Editing a minibinder against a GNAT family acetyltransferase

The target is an acetyltransferase (GNAT) family protein from unclassified Lachnospiraceae.

Target sequence: MFKAVTTLSKRYKNDIRKLVQASDSEFVPPLSARGSTTQKNLEESAATDAPTDYFNTLITQSFILCIKGFHVVGFLSYIPDHKLEAGDNVNMTCDYISTIIVDPRHRNHGITTAMYHKLFKHRPGKIYATRTWSLNHTHISLLNKLGFSLILTLKDDRGAGVDTVYYSKGH

Starting binder sequence: MIKFTDKQDKKIERILEEGFKEVEKLAKKKGITDPKEIEKKQDAFKEELYNYVKSKEGFDKVFK

Structure prediction before any mutation:
Amino acid sequence: MFKAVTTLSKRYKNDIRKLVQASDSEFVPPLSARGSTTQKNLEESAATDAPTDYFNTLITQSFILCIKGFHVVGFLSYIPDHKLEAGDNVNMTCDYISTIIVDPRHRNHGITTAMYHKLFKHRPGKIYATRTWSLNHTHISLLNKLGFSLILTLKDDRGAGVDTVYYSKGH
Amino acid sequence: MIKFTDKQDKKIERILEEGFKEVEKLAKKKGITDPKEIEKKQDAFKEELYNYVKSKEGFDKVFK
Repeated sequence: MFKAVTTLSKRYKNDIRKLVQASDSEFVPPLSARGSTTQKNLEESAATDAPTDYFNTLITQSFILCIKGFHVVGFLSYIPDHKLEAGDNVNMTCDYISTIIVDPRHRNHGITTAMYHKLFKHRPGKIYATRTWSLNHTHISLLNKLGFSLILTLKDDRGAGVDTVYYSKGH
Repeated sequence: MIKFTDKQDKKIERILEEGFKEVEKLAKKKGITDPKEIEKKQDAFKEELYNYVKSKEGFDKVFK
């Protein structure tokens, strides 16, 4: 079941915390090295033992949830009508997709694609934007298939040889 | 792990939403306002519902 929630109820919070903790090290840099979902200076972050600051920022946002039985098994978090400012030239109002996590046991079943489509249906006519690291080939391939286009590359923004790439869809 | 249909997932979601509200309401009536204690009671309700749904009787009664 896919569910759009504008304000995250406490019922889902523990499942989301577990997903964030379990996926922490799959991100570049790890989520535990970040103070927020929108932190700009990613190469200067110091890792901690847990993604607590990231999670505390994340749970204030809006969500698309994938629910199987009694658990959230995947989520897409977004900031509606966010004022995105990046590099010298990106300045836009968009639905900013900050975090996507799917439980490893439920991957490769189209859950991420379905959450994107749920967002587009729930928030029609919006510009959508997201970012990732340049070596995240699987997610970049999906963004291209969903009709996102590259709008900004910040070279070495996540360490030497690892760029931040911004993608947008809409208009 | 028990697999549910999409229709069953929706019914579970509605029951949990309503139940969490009722658990909070009853706890506050008893003078319990600590969010951590309320969450403990809500988690206990969720676990009790899950165990009930695992039984043949509970499954049939919830998903009739």

Every structure and binding outcome here is a computed prediction, and none has been measured.

Q: Is the binder edit Lys46→Ser better, worse or the same for binding, compared with the starting sequence?

A: About the same, by prediction. With either side chain at this position in the second helix, the binder has no reliable placement on the target, so there are no contacts to compare. The start remains the parent sequence, the best design so far, on which each candidate is built.

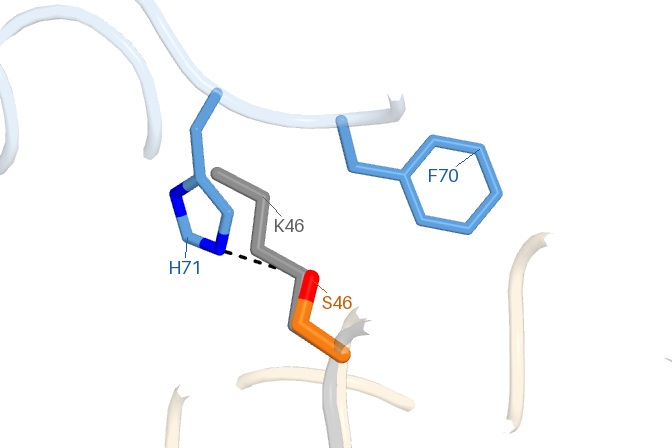
Lys46→Ser near target Phe70 and His71, with the old binder laid onto the new pose, the old side chain gray, the new one orange and target residues blue. Here and below, any dashes link polar atoms that lie close in one sampled model; some don't hold up in repeat predictions, and the text doesn't count them.

Q: Glu13→Asp would impair recognition of the target. True?

A: Not true; predicted recognition stays about steady. The shorter acid, in the binder's first helix, forms a salt bridge with target Arg11, where the parent sequence has no dependable contacts. That pairing brings no clear gain, and the edit is not kept.

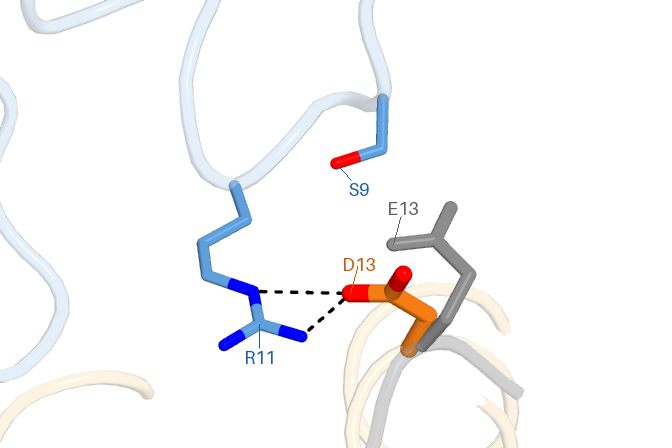
Glu13→Asp with target Ser9 and Arg11, the old binder overlaid on the new pose.

Q: Does Lys10→Val/Phe20→Lys undermine the parent sequence?

A: Yes, predicted binding suffers. The first helix trades a charge for a branched hydrophobic group at one position, and an aromatic ring for a charge at another. Neither design docks convincingly, so contacts cannot explain the loss, and neither edit can be singled out.

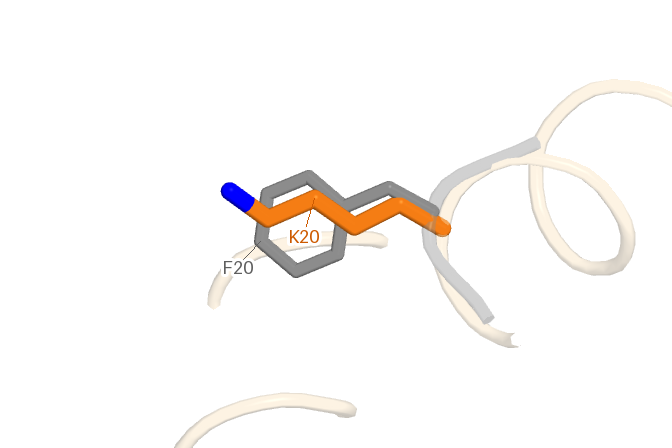
Phe20→Lys, the old binder overlaid on the new pose, with no target residue close enough to draw.

Q: Can I make Glu13→Asp/Glu17→Asp without losing binding?

A: Yes, binding is expected to hold about steady. Binder Asp13 hydrogen-bonds to target Ser9 and pairs with Arg11, while binder Asp17, a helical turn along, rests against target Lys10. Acids suit this basic patch, but the candidate does no better than the uncertainly placed parent sequence, which stays.

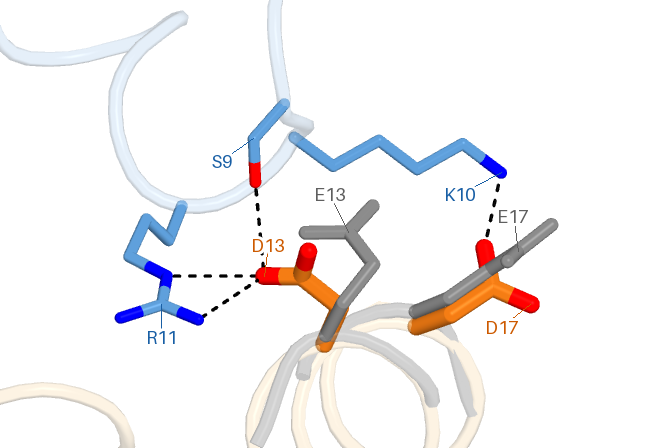
Glu13→Asp/Glu17→Asp with target Ser9, Lys10 and Arg11, the old binder overlaid on the new pose.

Q: What is the expected outcome of Phe4→Asn/Pro35→Lys?

A: Binding is likely impaired, according to the prediction. The binder loses an aromatic ring from a loop and a rigid proline from its second helix. With no trustworthy pose before or after, the cause remains open.

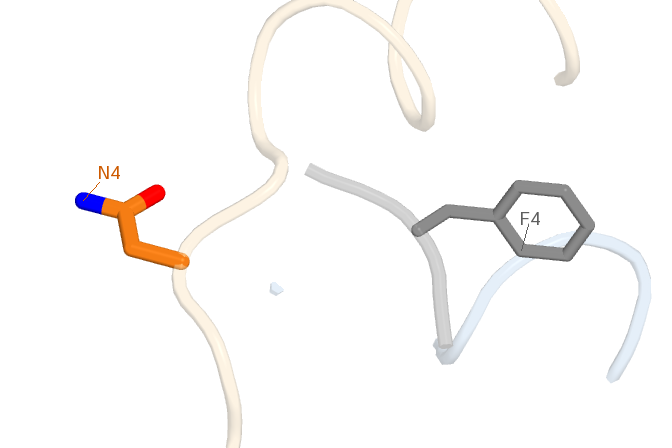
Phe4→Asn, the old binder overlaid on the new pose, with no target residue in drawing range.

Q: Is this binder improved by Leu49→Pro?

A: It appears not; modelled binding worsens. Neither version settles on the target, so contacts offer no explanation. Proline lacks the backbone hydrogen-bond donor that a helix relies on, and it may distort the binder's second helix.

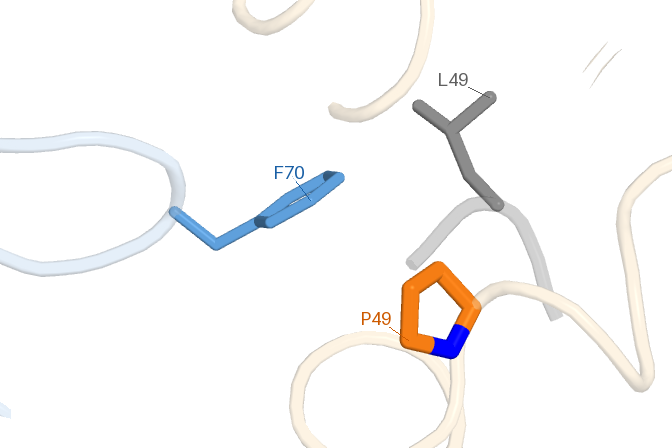
Leu49→Pro with target Phe70.

Q: Is Asp9→Glu/Glu17→Pro better, worse or the same as the parent sequence?

A: Worse, by prediction. Both edits lie in the first helix, and the binder's placement stays uncertain. A proline within a helix is a plausible cause, but its effect cannot be separated from that of the longer acid.

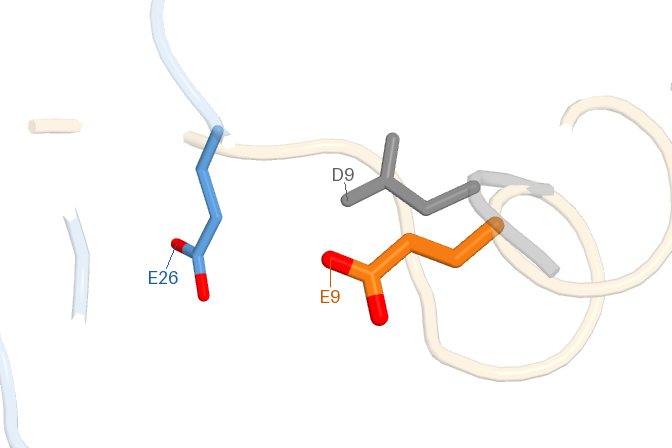
Asp9→Glu with target Glu26, the old binder overlaid on the new pose.

Q: Lys10→Ala would impair recognition. True?

A: Not true; computed recognition is about unchanged. The old lysine in the first helix has no reliable partner, and the alanine only grazes target Met1. The start is still the parent sequence.

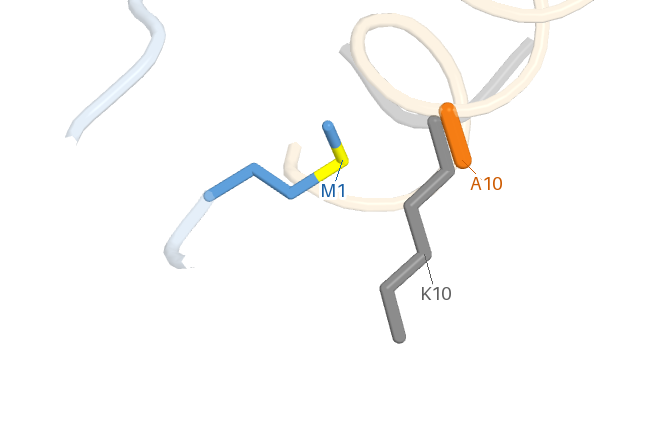
Lys10→Ala with target Met1.

Q: Does Lys46→Arg undermine the parent sequence?

A: No, it improves predicted binding greatly. Where the lysine design has no settled pose, binder Arg46 forms a salt bridge with target Asp15 and hydrogen-bonds to His71 and the backbone of Phe70. It also lies against target Arg11, Phe70 and His71.

Lysine is positive too, so charge alone is an unlikely explanation. Arginine's flat guanidinium group can donate hydrogen bonds in several directions while packing against neighbours, a combination neither lysine nor serine offers. This seems to outweigh the nearby like charges of target Arg11 and Lys18. The candidate becomes the parent sequence.

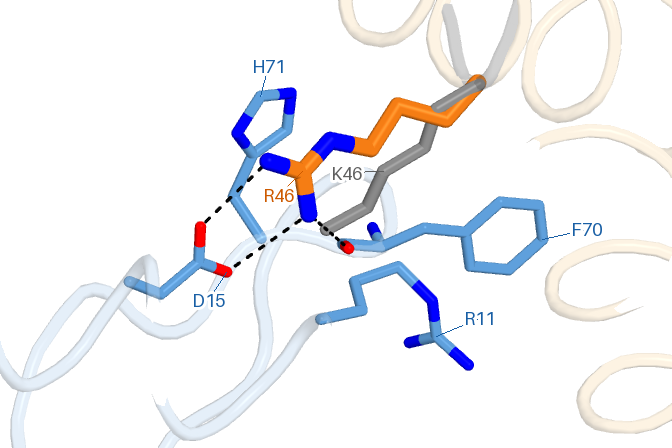
Lys46→Arg with target Arg11, Asp15, Phe70 and His71, the old binder overlaid on the new pose.

Q: Can I make Asp9→Glu/Glu13→Tyr without losing binding?

A: No, predicted binding drops sharply. In the parent sequence, Asp9 lies against target Met1 and pairs with Lys3, while binder Glu13 bridges target Lys3 and Arg11 and hydrogen-bonds to Tyr12. The candidate docks differently: its Glu9 meets target Lys68 and hydrogen-bonds to the Gly69 backbone, and its Tyr13 rests on target Met1. Losing the salt bridges probably matters, though neither edit is isolated.

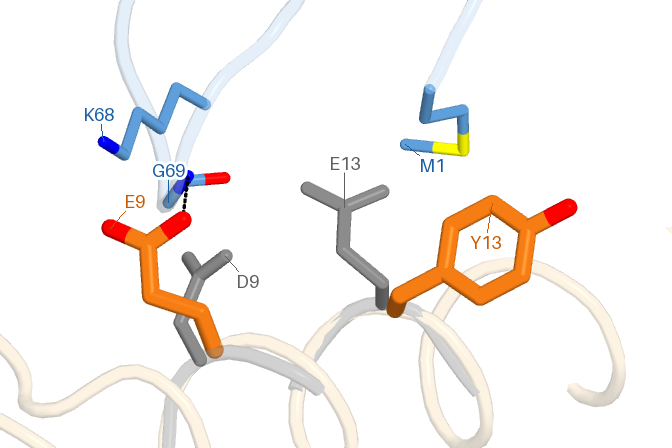
Asp9→Glu/Glu13→Tyr with target Met1, Lys68 and Gly69, the old binder overlaid on the new pose.

Q: What is the expected outcome of Glu13→Asp, now that the parent sequence carries Arg46?

A: Binding is predicted to be impaired. Aspartate keeps the salt bridges to target Lys3 and Arg11 but loses the hydrogen bond to Tyr12, and binder Arg46 no longer lies against target Arg11. The same edit is neutral in the starting sequence, which suggests that glutamate's extra reach matters only once there is a defined interface to fit.

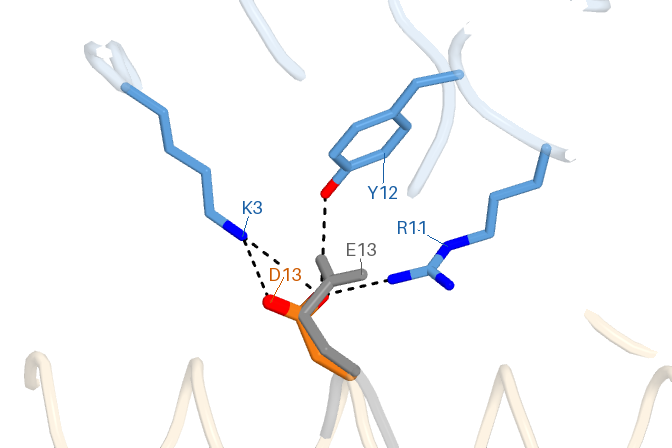
Glu13→Asp with target Lys3, Arg11 and Tyr12.

Q: Is this binder improved by Met1→Glu?

A: It appears so; predicted binding improves. Methionine, in the loop that opens the binder, packs against target Lys68, whereas glutamate only brushes Ile67, Lys68 and Gly69. Such light contact does not explain the gain, although longer-range attraction to target Lys68 may contribute. The edit joins Arg46 in the parent sequence.

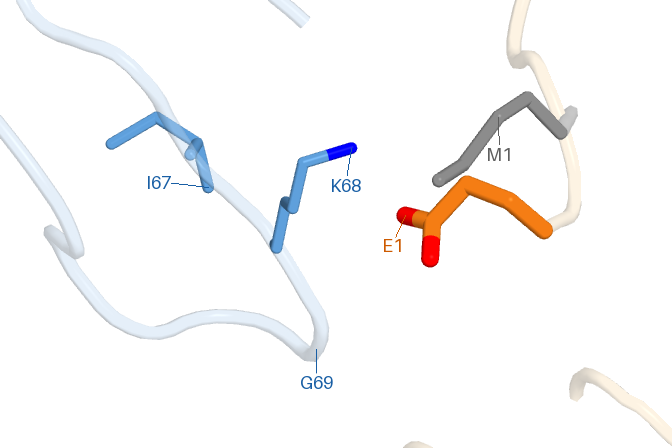
Met1→Glu with target Ile67, Lys68 and Gly69.

Q: Is Glu17→Asp/Lys21→Asp better, worse or the same as the parent sequence?

A: Better, by prediction. In the first helix, Asp17 keeps glutamate's salt bridge to target Arg11 and adds a hydrogen bond to Ser9. Binder Lys21 has no lasting target contact, while Asp21 just reaches target Lys10. Elsewhere, binder Phe20 gains packing against target Asn14, and binder Arg46 sits near target Lys18 and stops packing against Phe70.

Replacing a positive charge with a negative one beside a basic patch plausibly helps, but the credit belongs to the pair. Both edits are carried forward.

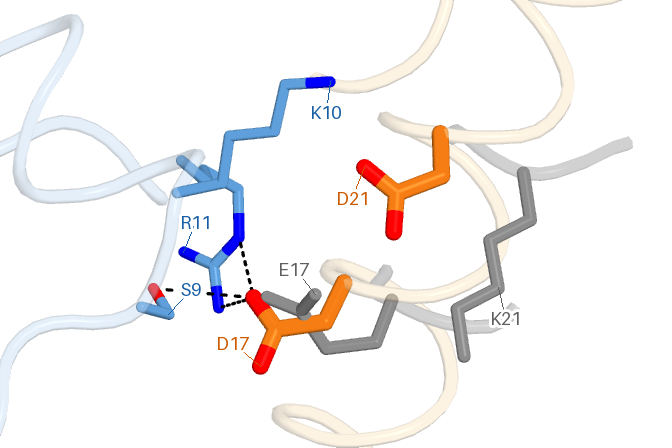
Glu17→Asp/Lys21→Asp with target Ser9, Lys10 and Arg11.

Q: Asp9→Asn would impair recognition. True?

A: True, modelled recognition is impaired. Binder Asp9 forms a salt bridge with target Lys3, whereas asparagine merely skims target Met1. The side chains are nearly the same size, so the missing charge is the likely cause.

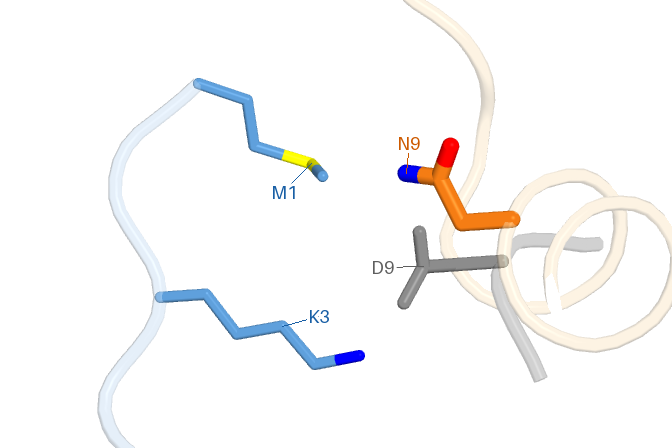
Asp9→Asn with target Met1 and Lys3.

Q: Does Asp43→Thr undermine what the parent sequence does well?

A: Yes, it weakens predicted binding. From the second helix, Asp43 pairs with target Lys18 and hydrogen-bonds to His71. Neutral threonine keeps only a glancing contact with His71, and those lost polar bonds probably account for the decline. Binder Arg46 regains packing against target Phe70, but binder Phe20 loses it with target Asn14.

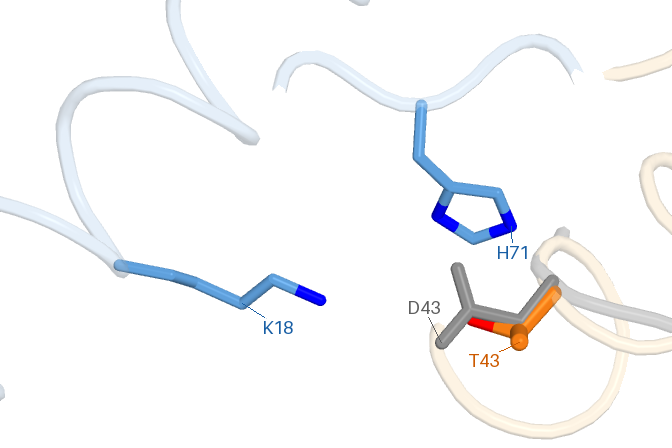
Asp43→Thr with target Lys18 and His71.

Q: Can I make Leu26→Ile without losing binding?

A: Yes, binding is expected to stay much the same. Neither side chain at this first-helix position consistently reaches the target, and both are similarly hydrophobic. The parent sequence keeps leucine.

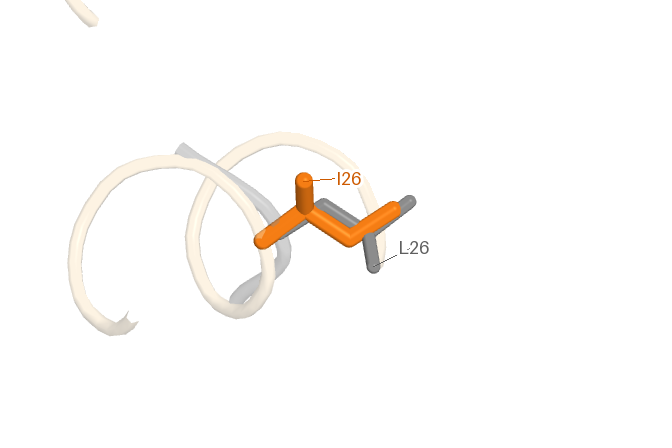
Leu26→Ile, with no target residue close enough to draw.

Q: What is the expected outcome of Val23→Ile?

A: Predicted binding falls below that of the parent sequence. Neither residue has a steady target contact, so the effect looks indirect. Binder Arg46 and Val53 gain packing against target Phe70, Arg46's charge is no longer close to target Arg11, and binder Phe20 loses target Asn14. The extra bulk in the first helix may shift how the binder's helices fit together.

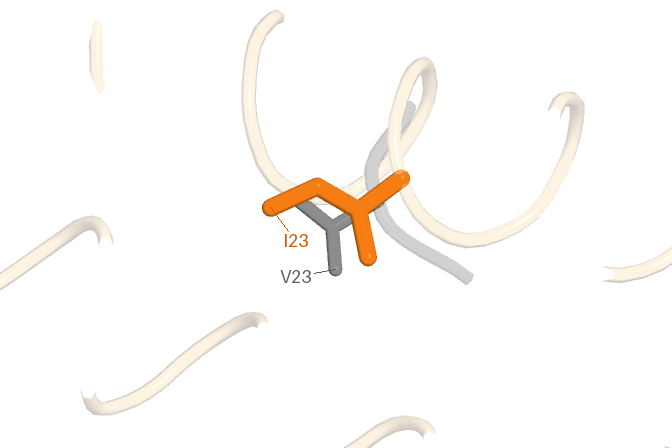
Val23→Ile, with no target residue in drawing range.

Q: Is this binder improved by Phe20→Arg?

A: It appears not; predicted binding becomes far worse. The binder's phenylalanine ring lies against target Lys10, Arg11 and Asn14. Arginine finds no stable partner, and the binder adopts another pose. The edit probably both removes useful packing and sets a positive charge against a positive patch.

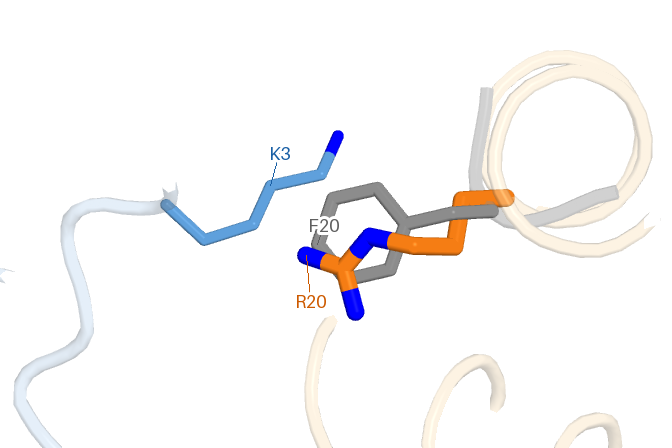
Phe20→Arg with target Lys3, the old binder overlaid on the new pose.

The best design overall carries Met1→Glu/Glu17→Asp/Lys21→Asp/Lys46→Arg. It is predicted to bind far better than the start, with a confidently modelled interface.

Final binder sequence: EIKFTDKQDKKIERILDEGFDEVEKLAKKKGITDPKEIEKKQDAFREELYNYVKSKEGFDKVFK

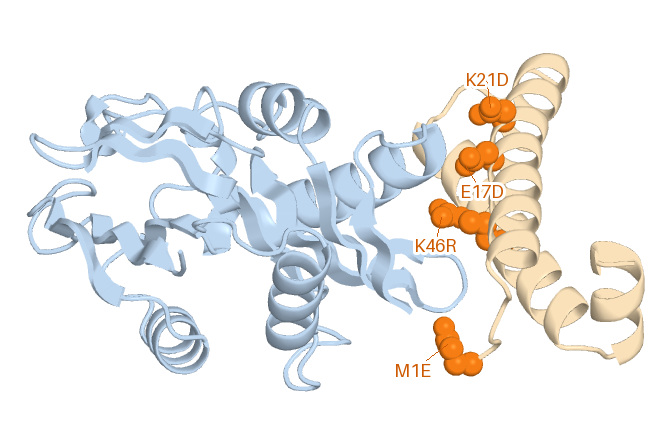
The whole final complex, with the target pale blue, the binder pale orange and the side chains that differ from the start as orange spheres.

Against this target, the predictions favor arginine at binder position 46, bonding to target Asp15, His71 and the Phe70 backbone. They also favor acids facing the target's basic residues: binder Asp9 for Lys3, the longer Glu13 for Lys3 and Arg11 with a hydrogen bond to target Tyr12, and binder Asp43 for Lys18. Binder Asp17 and Asp21 are favored together near target Ser9, Lys10 and Arg11, and binder Glu1 helps for less clear reasons.

Hydrophobic packing completes the modelled interface. Binder Phe20 covers target Lys10, Arg11 and Asn14, while binder Phe4, Ile12, Leu16, Leu49 and Tyr50 gather around target Phe70. Support for that cluster, and for the salt bridge from binder Glu24 to target Lys10, comes mainly from the final structure. The predictions argue against neutralizing the interface acids, shortening Glu13 once Arg46 is present, placing a positive charge at position 20, enlarging Val23 to isoleucine, or introducing proline within either helix.